The starting design is a three-helix minibinder of 67 residues, set against an IPT/TIG domain-containing protein from Desulfovibrionales, of which the sequence here may be a single domain.

Target: MRPKIRTGYPVTIHGQAFTKVGIVCDASAYDTRSTVEVVYVDAAFKARRTIVAWRGDRFEWSEPSYPGVNVENDPDYELYVTTVKNGRY

Starting design: SPEDKLFGPDRTKLSKDQLRRIRDFYRFARDTAVADARRRGTSSPEQRAYIANLERFIRIADELIAA

The predicted pose of the binder on its target:
């Protein structure tokens, strides 16, 4: 069923052409809309923040044609880096 | 650079535990992307570039662990 999700959890994001892994930076809408905001690195390893949705069996890009906002100089990217290096929570 | 953001400009300041976490996280991401490409029977140029960069970061971490 729908997994438990908190800030700092890894999420596999499934898409039409590609699948990526990111780190949850905001889960405040998860209970009501089944969406989380996630920081991930794109193919050029640039950090982006996007919205992903639980679709009943997996997380998918909410806006498949929009990769998200660049967060290279943002606290959300610092959360990603810290989580990858030091672990969740 | 992306390498400097993740590993830091002074890579000697990372502990072996931190390096293993980086490696394991990107191994998970790489394995997930490869499994998805196998299930689809193909992969896009963008997905192949993603996997290549994950493999590069895994190799950097492995080399630092071995040092």
């Amino acid at each position: 069923m729908r997994p438990k999700i908190r800030t700092g959890y890894p999420v596999t994001i499934h898409g039409q052409a590609f699948t990526k892994v990111g780190i949850v930076c905001d889960a405040s809408a998860y209970d009501t809309r089944s969406t989380v905001e996630v920081v991930y690195v794109d193919a050029a390893f640039k950090a982006r923040r996007t919205i992903v949705a639980w679709r009943g069996d997996r997380f998918e890009w909410s806006e498949p044609s929009y990769p998200g906002v660049n967060v290279e100089n943002d606290p959300d990217y610092e959360l990603y880096v810290t989580t990858v290096k030091n672990g969740r929570y | 650079s992306p390498e400097d953001k993740l590993f830091g400009p002074d890579r000697t300041k990372l502990s072996k535990d931190q390096l293993r976490r980086i490696r394991d996280f990107y191994r998970f991401a790489r394995d997930t992307a490869v499994a998805d490409a196998r299930r689809r029977g193909t992969s896009s140029p963008e997905q192949r570039a993603y996997i290549a960069n994950l493999e590069r970061f895994i190799r950097i971490a492995d080399e630092l662990i071995a040092a």

The binder's first helix lies by the target's Phe45, Tyr77 and Val84. Its second runs from the target's helical Lys85 and Asn86 across the strand residues Val21 and Ile23 to the loop around Thr19, and its third covers the target's Phe18, Lys20, Ala43 and Phe45. All structures here are computed, and every change in binding is a model's estimate for the interface, not a measurement. Each variant carries replacements in the binder and is compared with the parent, the best design up to that point.

L14A shortens a loop leucine that rests against the target's Lys85. The mutant should bind about as avidly as the parent, which is retained. Alanine makes no lasting contact, but the binder's Gln18 now meets Lys85, so the leucine appears dispensable.

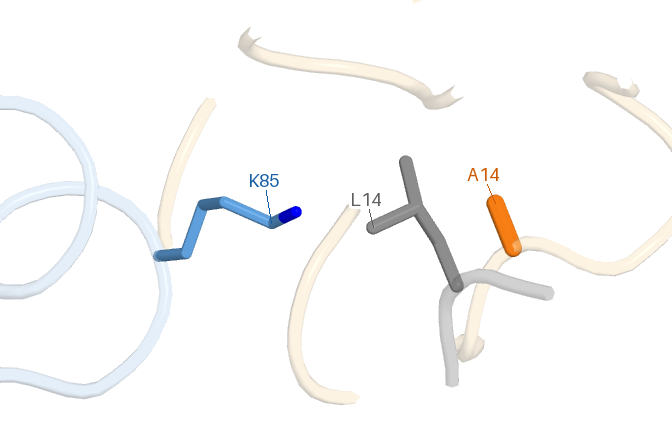
L14A beside the target's Lys85, with the old side chain gray, the new one orange and target residues blue. The close-ups each come from a single predicted structure, whose polar contacts are dashed; some don't hold up in repeat predictions, and the text doesn't count them.

K5E and D36K reverse two charges. Lys5, in the first helix, lies against the target's Tyr77, while Asp36, in the second, hydrogen-bonds to the target's Thr19. When both are introduced, the predicted complex is far weaker, and the binder cannot be placed reliably. Glutamate may be repelled by the target's nearby Glu72, and lysine cannot accept a hydrogen bond as aspartate does; either could be responsible.

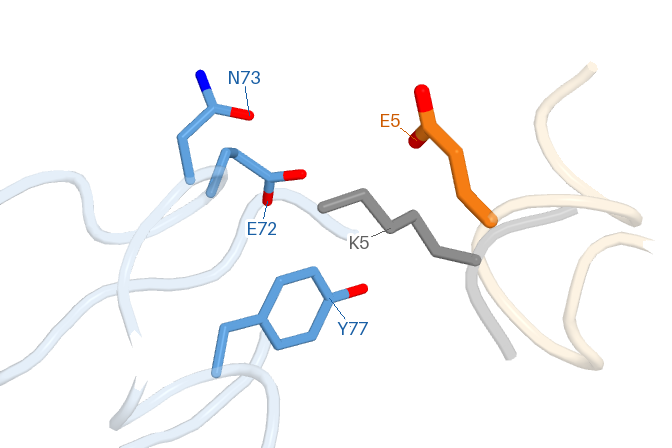
K5E, overlaid on the parent's pose, with the target's Glu72, Asn73 and Tyr77.

The next variant combines Q18S, F25P and E46S. In the second helix, Gln18 hydrogen-bonds to the target's Asn86, and Phe25 nestles among its Val21, Ile23, Tyr80 and Val84. Glu46, in the third, touches the target's Phe18 and Ala43 and forms a salt bridge with its Lys20. Predicted affinity falls steeply, and no dependable pose emerges. Proline is the natural suspect, since it removes a ring from a hydrophobic patch and disrupts helical hydrogen bonding, but the serines may contribute.

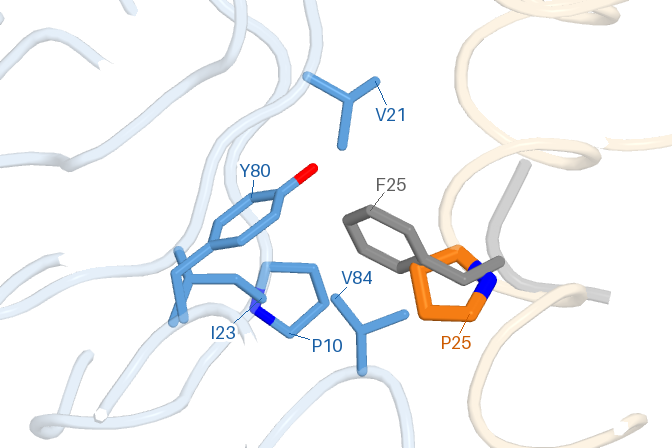
F25P, overlaid on the parent's pose, among the target's Val21, Ile23, Tyr80 and Val84.

R21L replaces a second-helix arginine lying along the target's Lys85 and Asn86, and A49R a third-helix alanine that only grazes the target's Ala43. The double mutant should bind more avidly and becomes the parent. Leu21 keeps both contacts, while Arg49 reaches across the target's Ala43 and Ala44. Removing a positive charge beside a lysine may help, as may covering more of the alanine loop, but the two effects are not separated here.

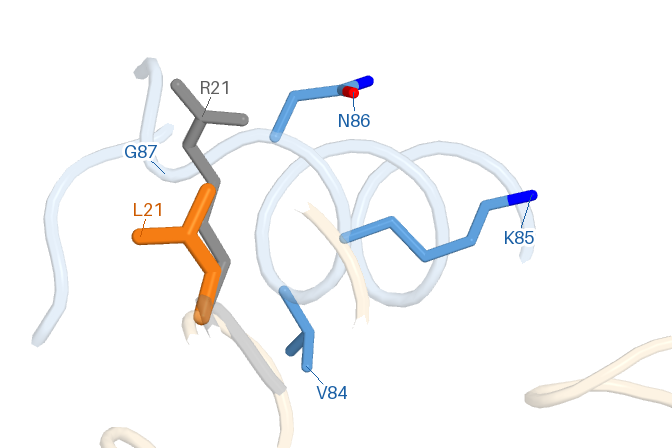
R21L beside the target's Val84, Lys85, Asn86 and Gly87.

L54W enlarges a third-helix leucine that touches the target's Phe45. With this replacement, the modelled complex is much weaker. The binder adopts a different pose, with the tryptophan against the target's Thr82 and Asn86. The indole is probably too bulky for the original fit around Phe45.

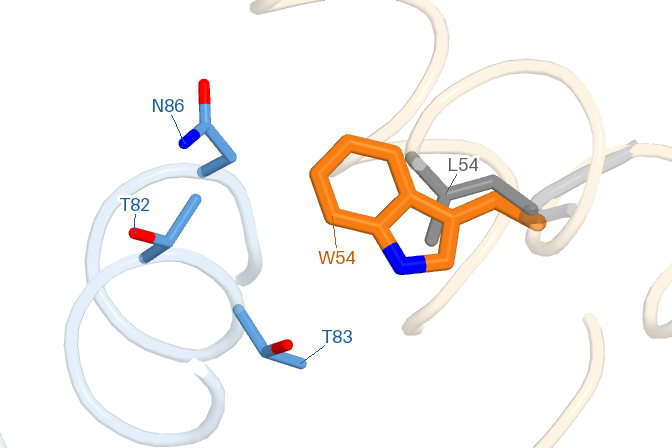
L54W, with the parent overlaid on the new pose, near the target's Thr82, Thr83 and Asn86.

L6V, E46A and N53Q come together. Leu6, in the first helix, meets the target's Val84; Glu46 touches the target's Phe18 and Ala43; and Asn53, in the third helix, hydrogen-bonds to the backbone of that same Ala43 while leaning on Phe45. For this variant, predicted affinity drops sharply, and the binder's position is uncertain. Two side chains lose reach and an amide is displaced by one carbon, any of which might loosen the fit.

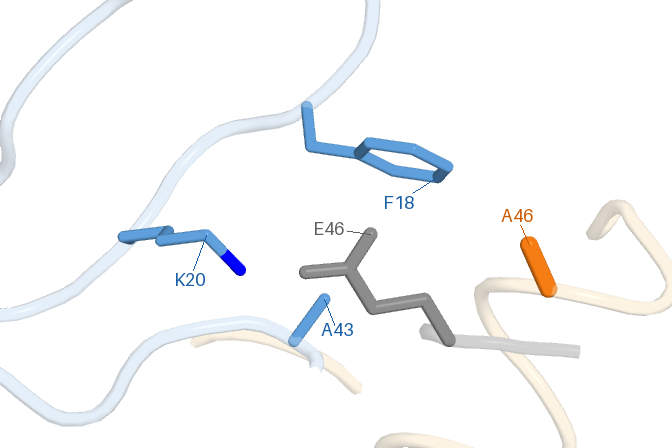
E46A near the target's Phe18, Lys20 and Ala43.

Y50K and L54M both alter the third helix, where Tyr50 sits among the target's Phe18, Lys20 and Ala43, and Leu54 adjoins its Phe45. The mutant should bind far less avidly than the parent. No trustworthy arrangement is found. Lysine gives up a broad aromatic surface and would bring positive charge near the target's Lys20, which seems more disruptive than the conservative methionine, though neither is tested alone.

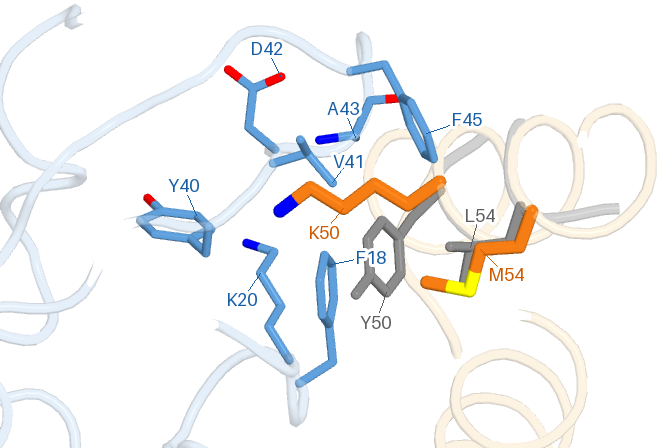
Y50K and L54M, overlaid on the parent's pose, with the target's Phe18, Lys20, Ala43 and Phe45.

A29S adds a hydroxyl to a second-helix alanine facing the target's Val21, while E46H and Y50A change two residues that share the target's Phe18 and Ala43. When all three are introduced, the complex is predicted to be far weaker, with no well-defined binding mode. Losing the tyrosine ring plausibly leaves a gap, although the histidine, or a polar serine against valine, could also be costly.

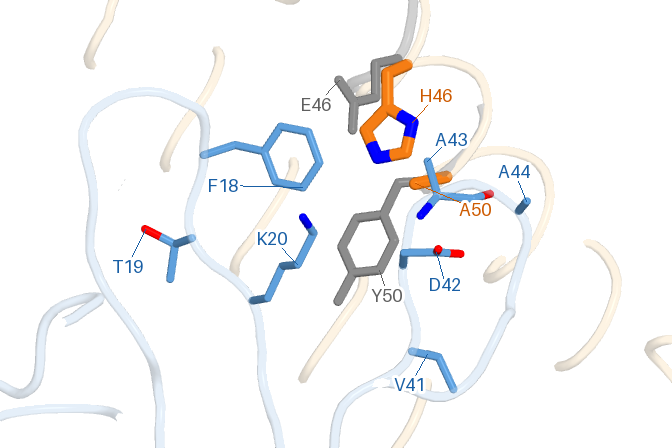
Y50A and E46H, overlaid on the parent's pose, near the target's Phe18, Lys20 and Ala43.

K5H substitutes a ring for the lysine lying against the target's Tyr77. Predicted affinity stays about level, and the parent stands. Histidine keeps the tyrosine contact, which suggests that a full positive charge is unnecessary here.

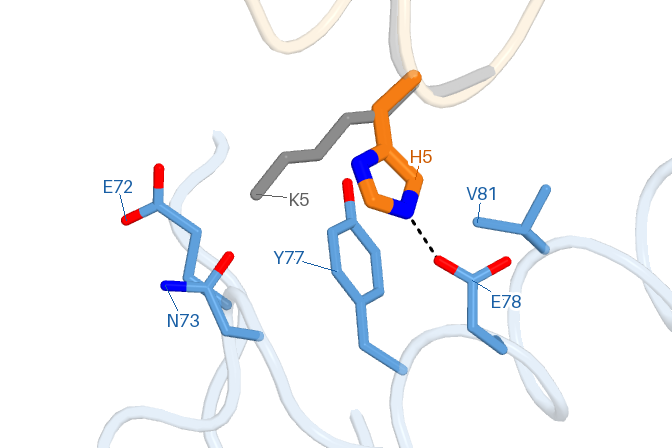
K5H near the target's Glu72, Asn73, Tyr77 and Glu78.

R40A removes a second-helix arginine that hydrogen-bonds to the backbone of the target's Gly15 and Gln16. The mutant should bind more avidly, and it is the new parent. Alanine has no persistent partner; elsewhere, the binder's Phe28 gains contact with the target's Thr12, and its Asp36 loses packing against the target's Thr19. These shifts do not clearly explain the gain. Perhaps immobilizing and desolvating a long, charged side chain costs more than its hydrogen bonds return.

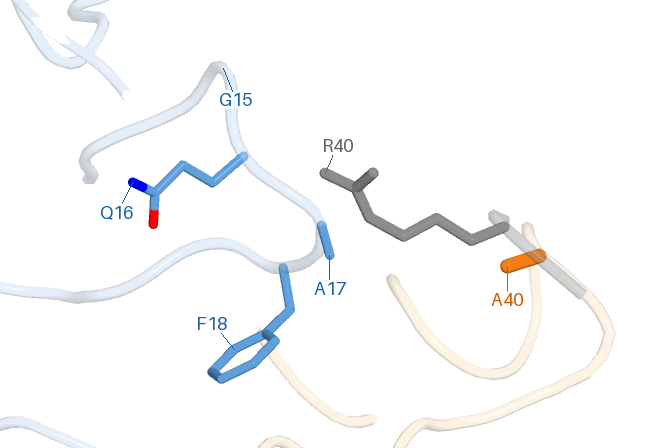
R40A by the target's Gly15, Gln16, Ala17 and Phe18.

P2I changes a first-helix proline that touches the target's Phe45. When it is introduced, the predicted complex is weaker. Yet isoleucine keeps Phe45, adds the target's Tyr77 and Tyr80, and hydrogen-bonds through its backbone to Tyr77, so the contacts do not account for the loss. Proline may serve by shaping the start of the helix.

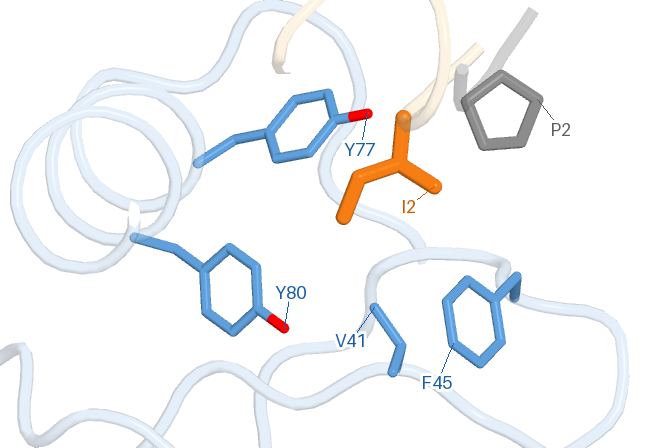
P2I among the target's Val41, Phe45, Tyr77 and Tyr80.

A33S modifies a second-helix alanine that just brushes the target's Thr19. Predicted affinity is essentially unchanged, and the replacement is not kept. Serine only skims the target's Phe18, and the binder's Phe28 leaves the target's Thr12. The position seems too peripheral for a hydroxyl to matter.

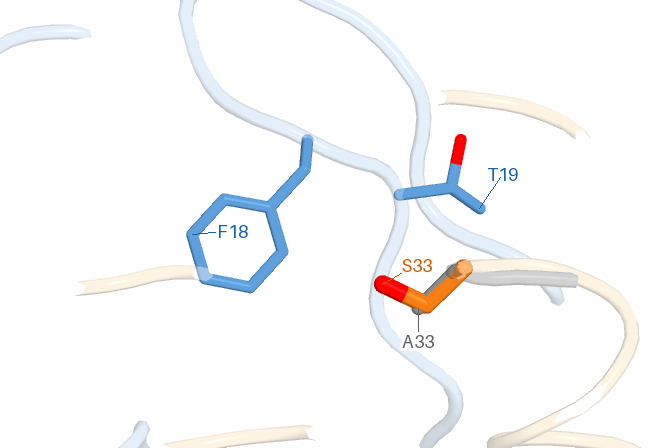
A33S beside the target's Phe18 and Thr19.

Y50N changes only the tyrosine, which in this parent contacts the target's Phe18, Lys20, Asp42 and Ala43. The mutant should bind far less avidly, and the model no longer settles on a pose. A short amide presumably cannot span these residues as the ring does. The same lost surface could explain the earlier variants with lysine or alanine here.

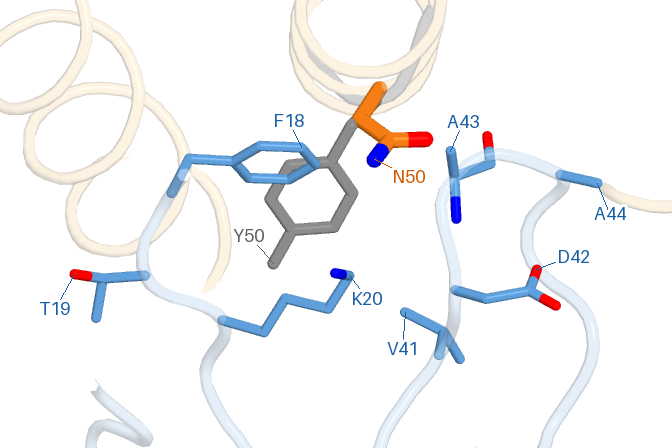
Y50N, overlaid on the parent's pose, with the target's Phe18, Lys20, Asp42 and Ala43.

L21R and A40R restore two original arginines, accompanied by A33S. In the parent, Leu21 lies along the target's Lys85 and Asn86, Ala33 is at the fringe of its Thr19, and Ala40 has no regular partner. With these replacements, the modelled complex is weaker. Arg21 keeps the leucine's neighbors and Arg40 hydrogen-bonds to the backbone of the target's Gln16 and Ala17, but the binder's Leu14, Phe28 and Thr32 lose contacts. Since serine alone was neutral, the arginines are the likelier cause, in keeping with the earlier gain from R40A.

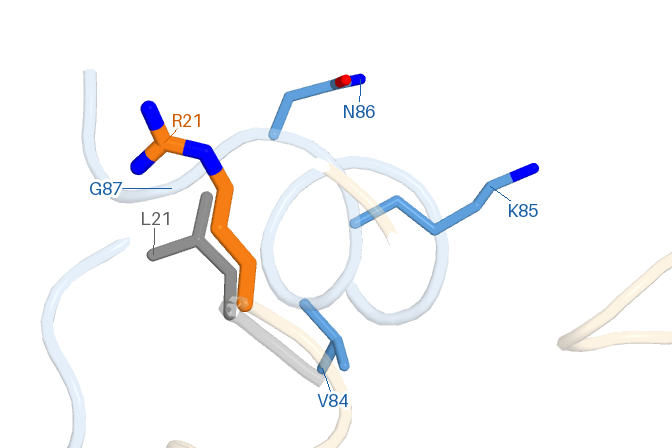
L21R beside the target's Val84, Lys85, Asn86 and Gly87.

Y26F is combined with A33S and A40R, the same two changes at marginal alanines. Tyr26, in the second helix, touches the target's Phe45 and hydrogen-bonds to its Tyr80. For this variant, predicted affinity falls greatly. Phe26 retains Phe45 but not the hydrogen bond, Arg40 again reaches the target's loop backbone, and the binder's Lys5 loses a salt bridge to the target's Glu78. The missing hydroxyl may matter in this setting, but it cannot be judged apart from the returning arginine.

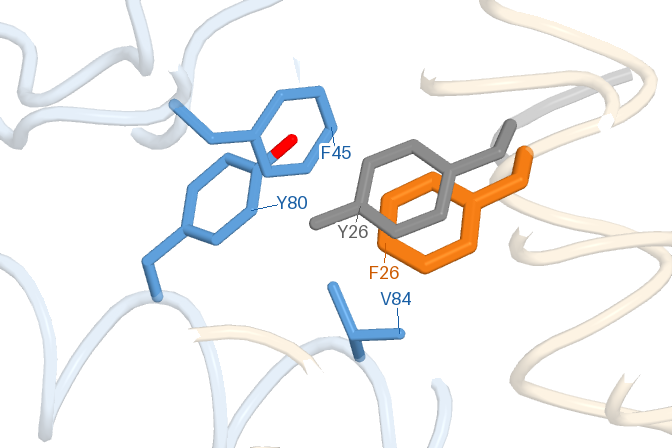
Y26F with the target's Phe45, Tyr80 and Val84.

F57D replaces a third-helix phenylalanine that rests on the target's Phe45. The mutant should bind much less avidly than the parent, and its placement becomes unreliable. A carboxylate pressed against an aromatic ring would give up water without gaining a polar partner, a likely reason for the loss.

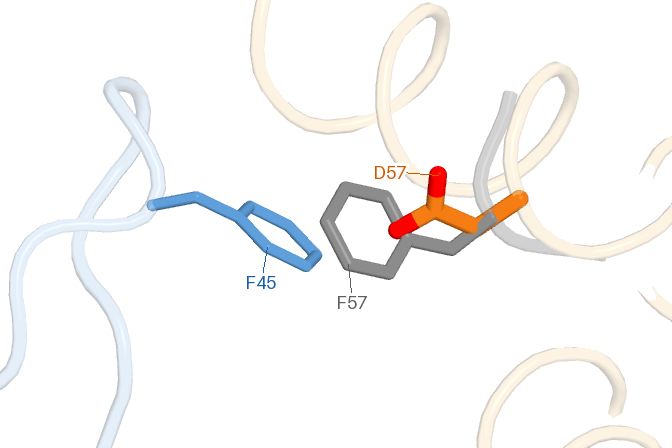
F57D, overlaid on the parent's pose, beside the target's Phe45.

Q18M, Y26F and F57I alter, respectively, the hydrogen bond to the target's Asn86, the hydrogen bond to its Tyr80, and the aromatic contact with its Phe45. When all three are introduced, the predicted complex is tighter, and this variant becomes the parent. Met18 only grazes the target's Lys85 and Asn86, Phe26 lies against its Phe45 and Tyr80, and Ile57 keeps Phe45 covered. The binder's Ser1 and Pro2 also gain contact with the target's Glu72, while its Leu54 leaves Phe45. No single replacement can be credited, but in this combination neither the hydroxyl at 26 nor a ring at 57 is required.

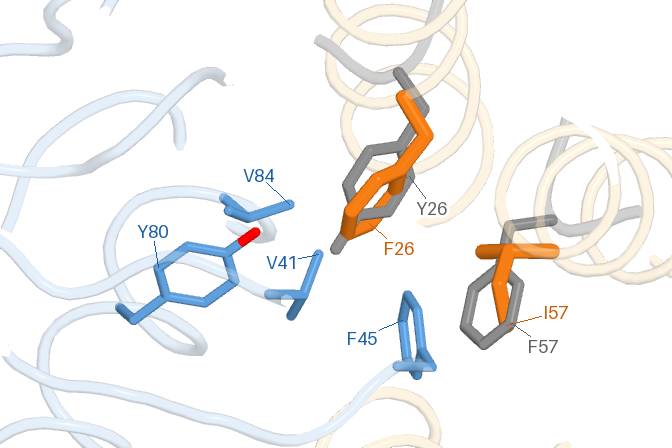
Y26F and F57I with the target's Val41, Phe45, Tyr80 and Val84.

K5R and N53W enlarge two polar residues. Lys5 now touches the target's Tyr77 and hydrogen-bonds to its Asn73 and Glu72 backbone; Asn53 still bonds to the backbone of the target's Ala43, beside Phe45. Predicted affinity falls far below the parent's. Arg5 shifts to the target's Asp74 backbone and a salt bridge with Glu78, while Trp53 meets the target's Val41 and Phe45 without the Ala43 bond. The binder's Pro2 and Glu3 lose contacts too. The added bulk may unseat a close fit, though the share of each replacement is unknown.

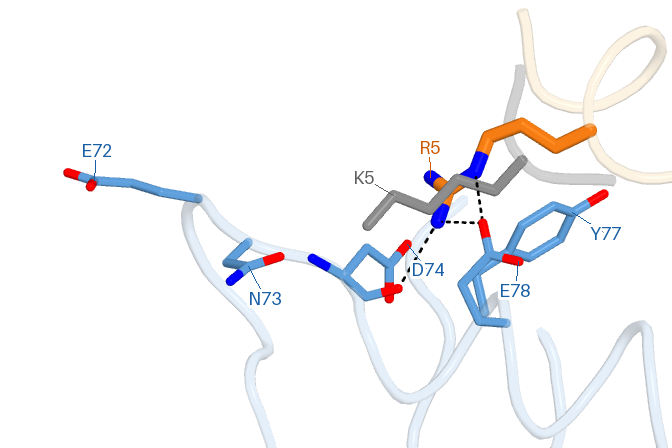
K5R among the target's Glu72, Asn73, Asp74, Tyr77 and Glu78.

The best design overall carries Q18M, R21L, Y26F, R40A, A49R and F57I. It is predicted to bind far better than the starting design, and its interface is modelled with confidence.

Final design: SPEDKLFGPDRTKLSKDMLRLIRDFFRFARDTAVADARRAGTSSPEQRRYIANLERIIRIADELIAA

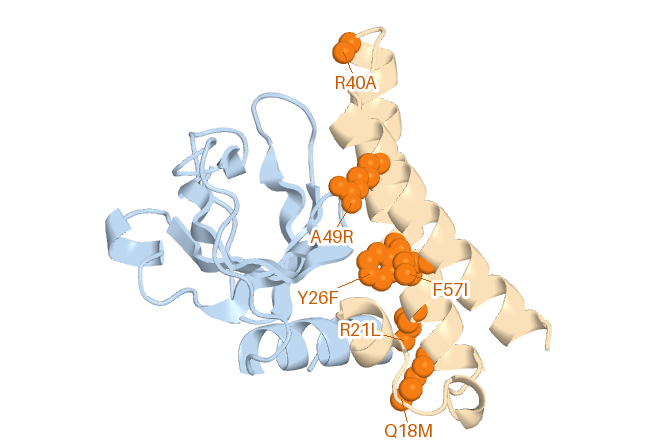
The whole final complex, with the target pale blue, the binder pale orange and side chains that differ from the start as orange spheres.

For this target, the predictions favor nonpolar cover over Phe45 and the patch formed by Val21, Ile23, Tyr80 and Val84. The binder supplies it with Phe25, Phe26, a small Ala29 and a hydrophobic residue at 57, where isoleucine serves and aspartate does not. Binder Tyr50 is among the clearest requirements, its ring spanning the target's Phe18, Lys20, Asp42 and Ala43. Proline is preferred to isoleucine at binder position 2, and alanine to arginine at 40, while Leu21 and Arg49 are favored as a pair.

The binder's Asp36 and Asn53, bonded to the target's Thr19 and Ala43, are worth keeping, although they were changed only alongside other residues. Position 5 accepts lysine or histidine, and positions 14 and 33 tolerate small side chains. The predictions argue against tryptophan at 54 and the loss of the ring at 50 and, less directly, against proline within the second helix, charge reversal at 5 and 36, and extra bulk at 5 and 53. Added contacts alone are a poor guide to predicted affinity.